Side-chain replacements in a minibinder against a bacterial cytochrome c

The target is a bacterial class II cytochrome c.

Target sequence: MKRYLSLAIAGLFYAATSAQAAEPLVLQQVMKDLGKNMQIVTDGISREDWVLVEHTAHLVGEHPEAPMNEKVRIMAFMGSDMSKFKSFDGQTHEAAHEMAEAAKAKDGQKVISAFQKLQSGCLSCHQAFRPAFVEHFYGKSAN

Starting binder sequence: NEELEAEERDLRRKLREFKRNAEGDLDLFNYDPRRKKKRLKKLKAEGDPEAEAEIAQLEEEIAEDEAEMAELYEGVVRYFEEKIREVQALQ

Structure prediction before any mutation:
Amino acid sequence: MKRYLSLAIAGLFYAATSAQAAEPLVLQQVMKDLGKNMQIVTDGISREDWVLVEHTAHLVGEHPEAPMNEKVRIMAFMGSDMSKFKSFDGQTHEAAHEMAEAAKAKDGQKVISAFQKLQSGCLSCHQAFRPAFVEHFYGKSAN
Amino acid sequence: NEELEAEERDLRRKLREFKRNAEGDLDLFNYDPRRKKKRLKKLKAEGDPEAEAEIAQLEEEIAEDEAEMAELYEGVVRYFEEKIREVQALQ
């Protein structure tokens, strides 16, 4: 059921984006790349490829910047929720850093602990903000 | 028109809140040059001629960061001002 729900959510995003003539955010591509990098981390852990895990952790923590017009739109959207958003972002950055350091030290258990913190931070942020984010930036059909 | 008047008040409140909190909120996009300024001050105090390239790079990065911070701040202010004008035009 959870895989089915995830596929349904992904389908809704695709359909909403297709039905809206909205300009997609660079953030959308950043999130896709982050998802791919999380898969690479999982593979690296399984193979004890700590060089790969360290490198990929840096990619997660050092994602591209949004263009100025998107930064403006995001800041205006977040408003009073900015402190909560910053808290989730900070947790994500810290966890990515911890994962990179643990991988450098070849400490697989600490890598897993940091990976769990990273996943939890991403999930918390998505649960708090994704529905409102999608509605605001990609819109619900007015009709 | 009560709904539009409420929307205008909400936009003005959000603009005031942004201006009040902007110094802290702009940090999210790495527009806080304080760490770079601290490093720069230390390098200048040490006086090492081999640090001149790093000093020049830090000065350029700080200027760029401050310019981007100012652009972002003004962009958000313009965004809210434009939204307020749009609501006023509908009244």

All structures and binding outcomes here are computational predictions, and none has been measured.

The first candidate makes the replacements E23P and G24N in the starting binder, and predicted affinity increases. Both lie in helix 1. Position 23 has no lasting contact with the target as either glutamate or proline, and Asn24 keeps the backbone hydrogen bond that Gly24 makes to the target's Lys86. The contacts therefore do not explain the gain, although proline and asparagine are both less flexible than the residues they replace and may steady the local backbone. This candidate becomes the parent sequence.

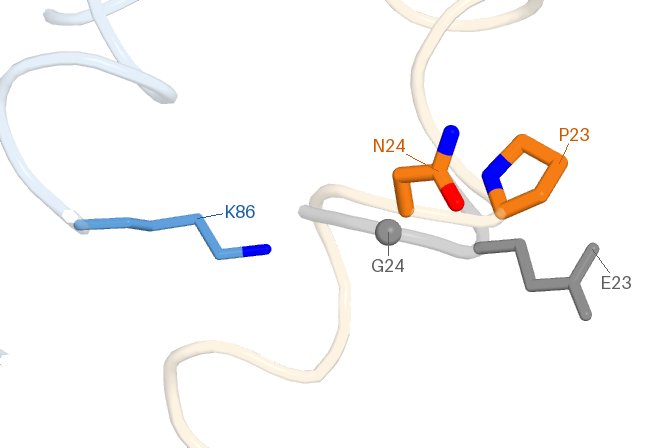
G24N and E23P are shown with the target's Lys86, with old side chains in gray, new ones in orange and target residues in blue. Dashes in these pictures mark polar contacts in a single prediction; the description keeps to bonds found in a majority of the models.

With L28D and F29Q, in the loop after helix 1, predicted affinity is essentially unchanged. In the parent, Leu28 lies against the target's Met82, Phe85 and Lys86, and Phe29 against its Lys71 and Met75. Asp28 only grazes Lys86, and Gln29 makes no consistent contact. The binder's Asp27 gains a backbone hydrogen bond to Lys86, which may offset some of the lost hydrophobic packing. The parent sequence is kept.

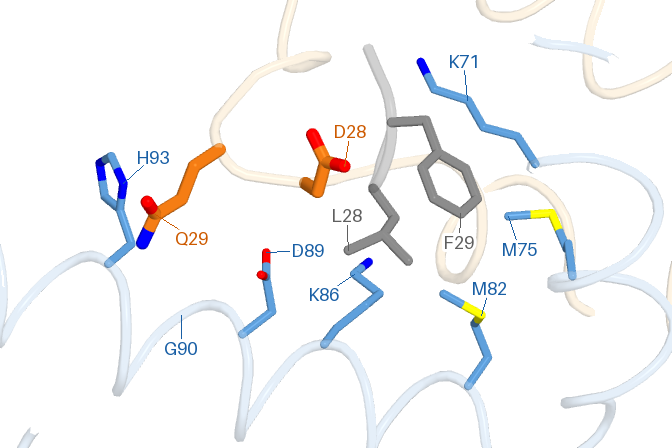
L28D and F29Q are shown with target residues including Lys71, Met75, Met82 and Lys86.

The candidate carrying N24Y, D25Y and V76L is predicted to bind more weakly. Tyr24 loses the hydrogen bond to the target's Lys86 and only brushes its Ser83. Tyr25 gives up the packing of Asp25 against the target's Met82 for glancing contacts with Met75, Gly79 and Ser80. In helix 3, Leu76 keeps the valine's contacts with the target's Val72 and Met75 and adds Ala76. The large rings appear to find no snug site, though the leucine may share the blame. None of the three is kept.

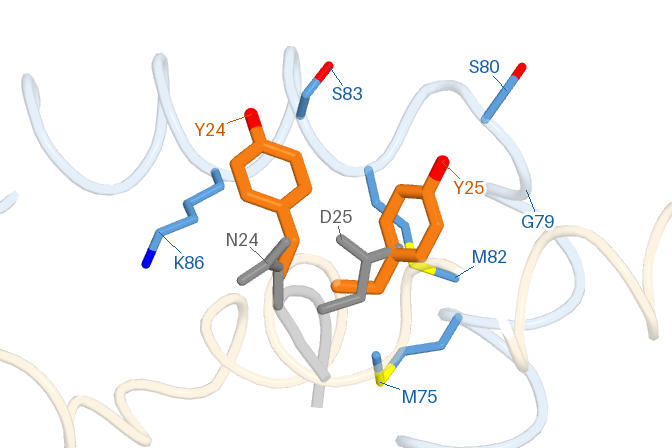
D25Y and N24Y are shown with target residues including Met75, Met82, Ser83 and Lys86.

Combining N30D, V76Y and F80Y makes predicted affinity fall sharply. Asp30 puts a negative charge near the target's Asp89, where Asn30 has no regular partner. Tyr76 reaches beyond the target's Val72 and Met75 to its Ala76 and Met82, while Tyr80 rests on Ala76 as the phenylalanine does. The binder's Leu26 also loses the target's Met75. Charge repulsion and crowding at position 76 are both plausible causes, and the parent stands.

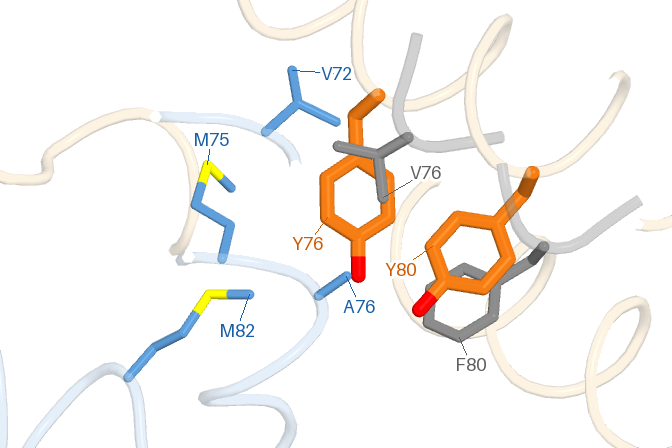
V76Y and F80Y are shown with the target's Val72, Met75, Ala76 and Met82.

Next come F29M and V76L, and predicted affinity decreases. Met29 keeps the target's Met75 and trades Lys71 for Met82, and Leu76 again adds the target's Ala76. Nearby, the binder's Asn24 loses its hydrogen bond and Asp27 its salt bridge, both with the target's Lys86, and Leu28 shifts from the target's Met82 toward Ser83. Conservative hydrophobic replacements can evidently disturb polar contacts elsewhere. Both are discarded.

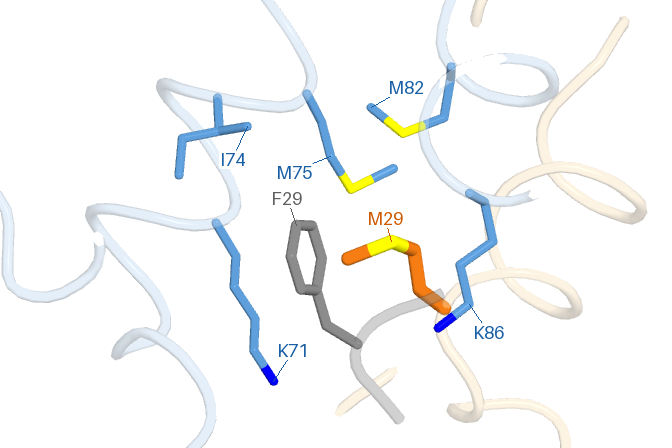
F29M is shown with the target's Lys71, Ile74, Met75, Met82 and Lys86.

The pair Y31V and F80I is predicted to destabilize the complex. In helix 2, Tyr31 makes only a marginal contact with the target's Glu65 in this comparison, and Val31 an equally marginal one with its Arg3. Ile80 still sits on the target's Ala76, and the binder's Val76 and Tyr79 pick up the target's Ala76 and Arg73, respectively. The contacts offer no clear cause, though each replacement removes a broad aromatic surface. The parent is unchanged.

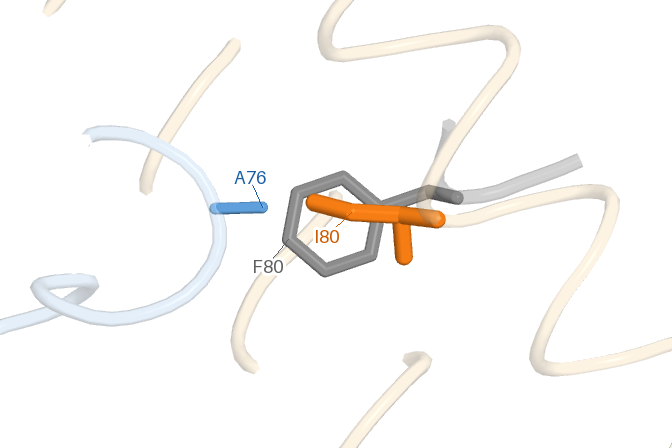
F80I is shown with the target's Ala76.

With L28A and A70R, the binder is predicted to bind more tightly. Ala28 keeps the leucine's contact with the target's Lys86 but no longer reaches its Met82 or Phe85. Position 70, in helix 3, has no persistent target contact before or after. A smaller residue may let the loop settle more comfortably, or the arginine may act indirectly; the two cannot be separated. Both replacements enter the parent sequence.

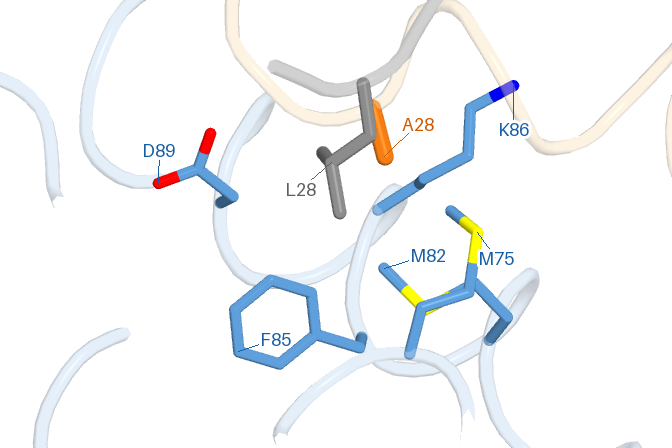
L28A is shown with target residues including Met82, Phe85 and Lys86.

Predicted affinity is lower for the candidate with N24Q and F80S. Gln24, one methylene longer than asparagine, loses the hydrogen bond to the target's Lys86, and the small, polar Ser80 scarcely reaches the target's Ala76. The binder's Tyr79 gains the target's Val72 and Arg73, and its Glu68 is no longer close to the like charge of the target's Glu65. These apparent benefits do not seem to cover the losses, and the candidate is set aside.

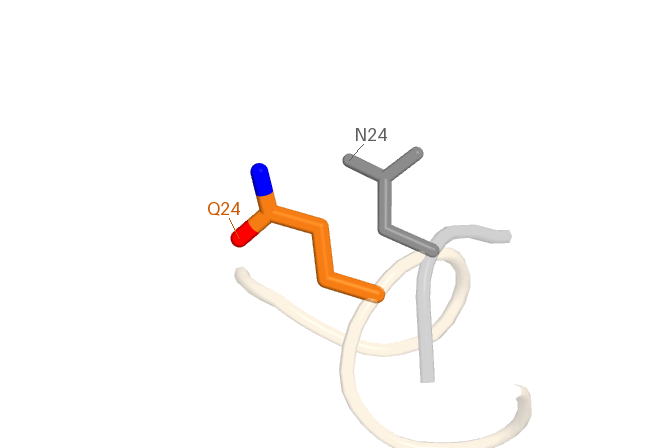
N24Q is shown alone, since no target residue is near enough to be drawn.

A28P together with E68N also lowers predicted affinity. Pro28 adds the target's Met82 to the contact with Lys86. In helix 3, Asn68 removes the negative charge near the target's Glu65 and lies against its Met68, as the binder's Tyr31 now does too. However, the binder's Asn24 loses its bond to Lys86, and Phe29 loses the target's Ile74. Proline may constrain the loop in a less suitable shape. Neither replacement is carried forward.

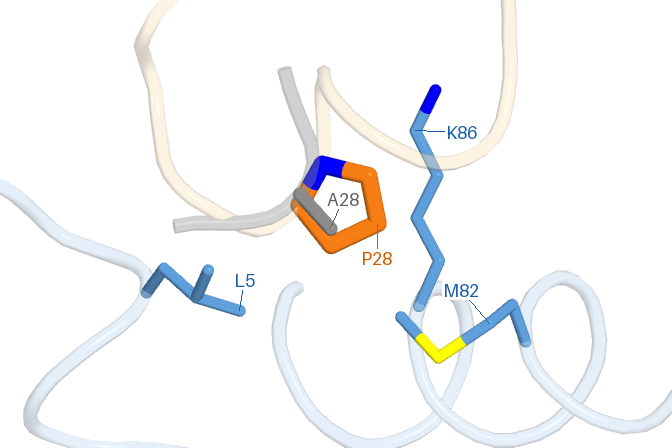
A28P is shown with the target's Leu5, Met82 and Lys86, with the old binder laid onto the new pose.

The replacements L26W and Y31W give a binder that is predicted to bind more weakly. In this comparison, the parent's Leu26 lightly touches the target's Met75 and its Tyr31 hydrogen bonds to the target's Lys71. Neither tryptophan holds a contact, and the binder shifts on the target. Its Glu68 gains a salt bridge with Lys71 and its Tyr79 gains the target's Val72, but Asn24 and Ala28 lose the target's Lys86 and Asp25 loses Met82. The indole rings may be too bulky for the original arrangement, so the parent remains.

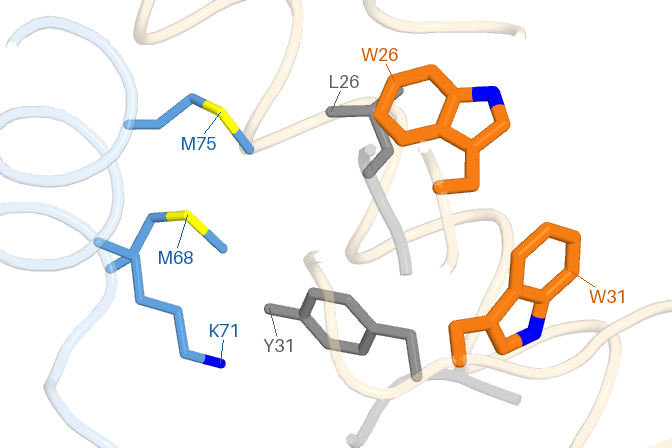
Y31W and L26W are shown with the target's Met68, Lys71 and Met75.

With E17D and F18Y in helix 1, predicted affinity falls. Position 17 does not engage the target with either acid, and Tyr18 lies against the target's Met75 just as Phe18 does. Yet the binder's Asn24 again loses the target's Lys86, and Phe29 loses Ile74. The added hydroxyl may suit this nonpolar site poorly, or aspartate, a weaker helix former than glutamate, may unsettle the helix. The candidate is dropped.

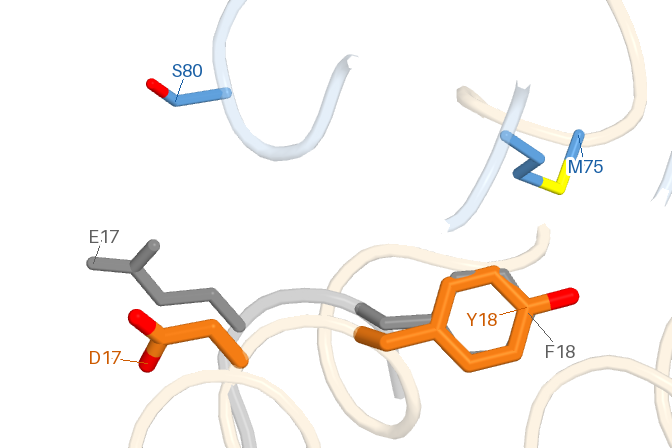
F18Y and E17D are shown with the target's Met75 and Ser80.

E71V and Y79S, both in helix 3, bring a large decrease in predicted affinity. Val71 preserves the glutamate's contact with the target's Met68, but Ser79 hardly reaches the target's Ala76, which Tyr79 covers. The binder's Phe29 loses the target's Ile74, while its Glu68 moves from near the target's Glu65 onto Met68. Losing the aromatic ring is the likeliest cause, although valine's low helix propensity could contribute. Neither is retained.

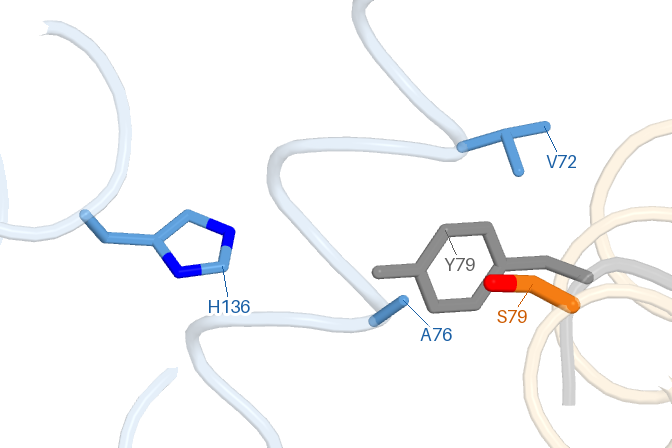
Y79S is shown with the target's Val72, Ala76 and His136.

The combination F29M, D48K and E68D is predicted to destabilize the complex severely. Met29 keeps the phenylalanine's contacts with the target's Lys71 and Met82, loses Ile74 and picks up Leu5 and Met75. Loop position 48 stays out of contact. Asp68 is no longer close to the target's Glu65 and just grazes its Met68. The binder changes position, and its Asn24 loses the bond to the target's Lys86, as in the earlier Met29 candidate. A flexible methionine may locate the loop less well than a rigid ring. The parent is kept.

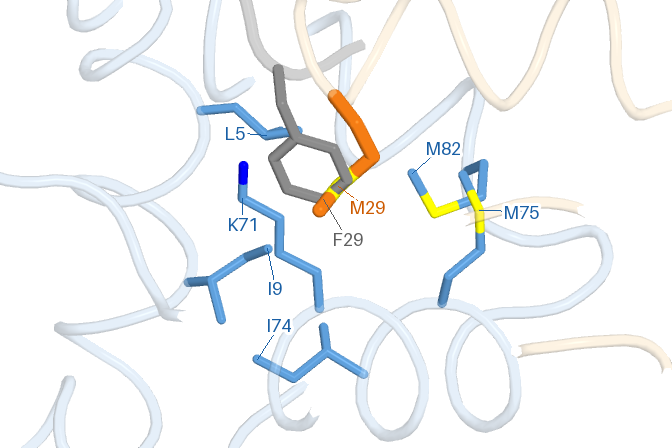
F29M is shown with target residues including Leu5, Lys71, Ile74, Met75 and Met82.

For E17I, D27E and F29W, predicted affinity is lower. Ile17 stays out of contact, like the glutamate before it. Trp29 spreads further than phenylalanine, adding the target's Met75, Phe85 and Lys86 to Lys71, Ile74 and Met82. But Glu27 fails to make the salt bridge that Asp27 forms with Lys86, and the binder's Asn24 loses its hydrogen bond there too. Broader packing apparently cannot make up for these polar losses, and the candidate is not adopted.

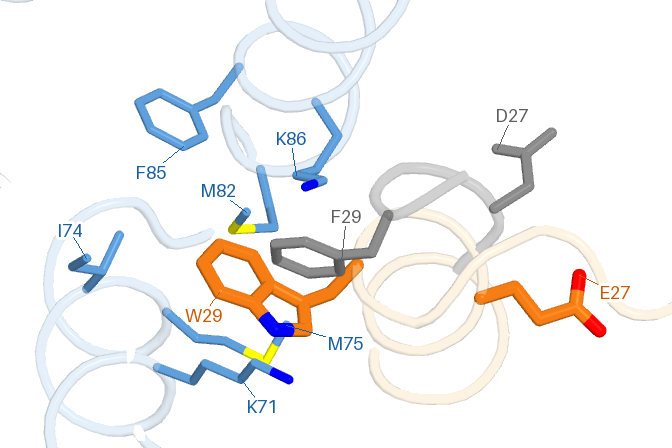
F29W and D27E are shown with the target's Lys71, Ile74, Met75, Met82, Phe85 and Lys86.

With E3A, P33L and E68D, predicted affinity rises. Neither position 3 in helix 1 nor position 33 in helix 2 contacts the target, before or after. The shorter Asp68 again escapes the like charge of the target's Glu65 and only skims its Met68. Helix 2 gains contacts: the binder's Tyr31 meets the target's Gly90, and Arg34 lies along the target's Lys86 and forms a salt bridge with its Asp89. Removing the proline may let this helix sit better. E68D also appears in a much weaker prediction above, so it cannot simply take the credit. All three join the parent sequence.

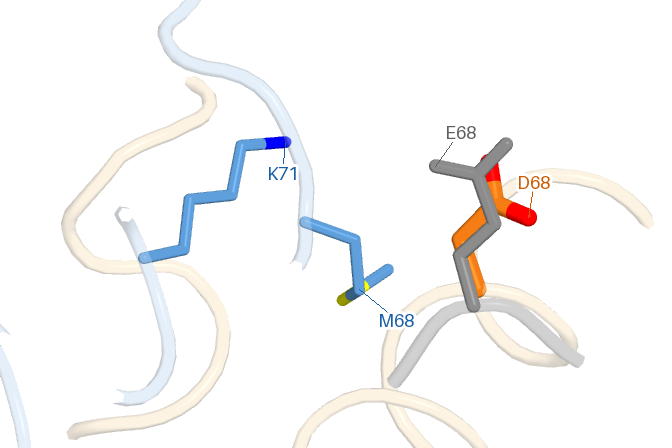
E68D is shown with the target's Met68 and Lys71.

The candidate with N24D, N30S and K44R is predicted to bind far more weakly. Asp24 retains the backbone hydrogen bond to the target's Lys86, Ser30 loses a faint contact with its Glu65, and position 44 in helix 2 remains uninvolved. The binder's Leu26 and Asp27 gain packing against the target's Met75 and Lys86, respectively. However, Phe29 loses the target's Ile74 and Phe85, Tyr31 loses Gly90, and the binder's Asp32 comes near the like-charged Glu65. The loop seems to rearrange, and the Lys86 bond alone does not protect predicted affinity. The parent stands.

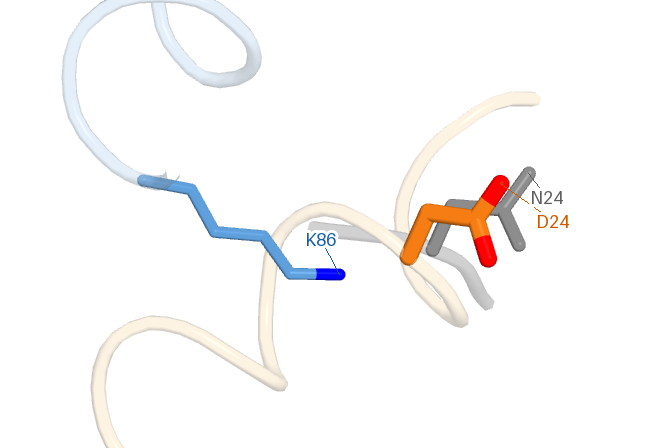
N24D is shown with the target's Lys86.

With F18Y, F29Y and D68N, predicted affinity falls steeply. Tyr18 loses the target's Met75. Tyr29 keeps Met75 and Met82 and adds Lys86, but gives up the target's Lys71, Ile74 and Phe85. Asn68, like the aspartate, only skirts the target's Met68. The binder shifts, its Asn24 and Asp27 lose their polar bonds to Lys86, and Asp25 leaves Met82. Hydroxyl groups are costly to bury without a partner, which may explain the displacement. These replacements are not kept.

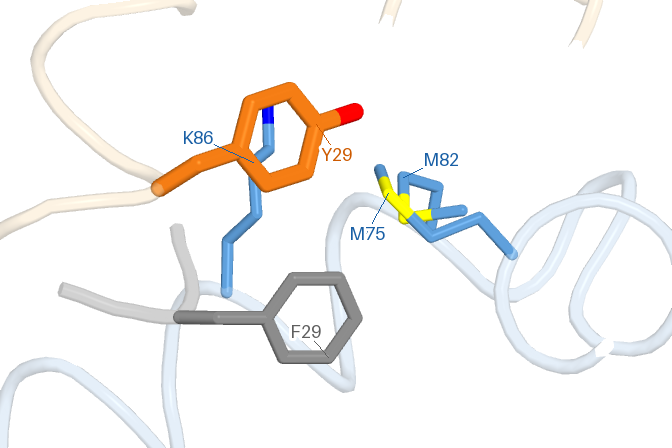
F29Y is shown with the target's Met75, Met82 and Lys86, with the old binder laid onto the new pose.

N24Y and V76Y together are predicted to destabilize the complex greatly. In the parent, Asn24 bonds to the target's Lys86 and Val76 fits against its Val72 and Met75. The candidate cannot be placed reliably on the target, so no new contacts can be assigned. Each tyrosine has already appeared in a candidate with lower predicted affinity, which suggests that these sites lack room for a large ring. The parent is retained.

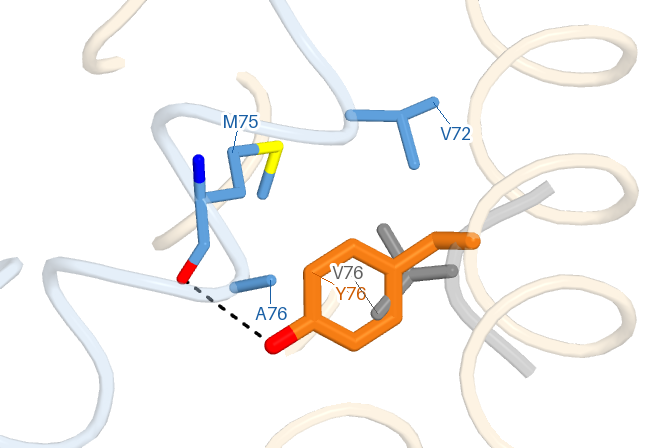
V76Y is shown with the target's Val72, Met75 and Ala76.

The best design overall carries E3A, E23P, G24N, L28A, P33L, E68D and A70R. Its predicted affinity is far higher than that of the starting binder, and its interface is modelled with confidence.

Final binder sequence: NEALEAEERDLRRKLREFKRNAPNDLDAFNYDLRRKKKRLKKLKAEGDPEAEAEIAQLEEEIAEDEADMRELYEGVVRYFEEKIREVQALQ

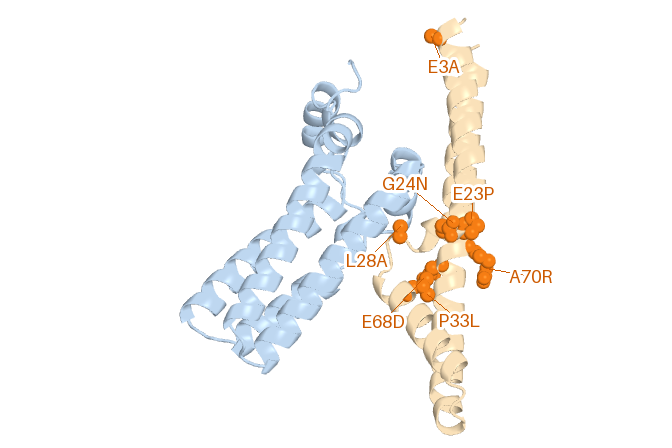
The whole final complex is shown with the target in pale blue, the binder in pale orange and the side chains that differ from the start as orange spheres.

The predictions favor a binder that covers the target's nonpolar patch around Met68, Val72, Met75 and Ala76 with closely sized side chains. The binder's Glu71 and Leu72 meet Met68, Leu72 and the compact Val76 meet Val72 and Met75, and the rings of Tyr79 and Phe80 cover Ala76. Phe18 also rests on Met75, while Phe29 spans the target's Lys71, Ile74, Met75, Met82 and Phe85. Phenylalanine is the best supported choice at both positions, although one candidate loses Phe29 with no clear predicted cost.

Beside this patch, the target's Lys86 is best served by short side chains on the binder: Asn24 with its backbone hydrogen bond, Asp27 with its salt bridge and the small Ala28. The binder's Asp25 lies against the target's Met82, Tyr31 against its Gly90 and His93, and the positive Arg34 pairs with its Asp89. Since replacements always come in groups, the preferences at single positions remain inferences. With that limit, the predictions favor avoiding bulkier residues at binder positions 24 and 76, added hydroxyls at 18 and 29, loss of the rings at 31, 79 and 80, negative charge near the target's Glu65 or Asp89, and changes that pull the binder away from Lys86.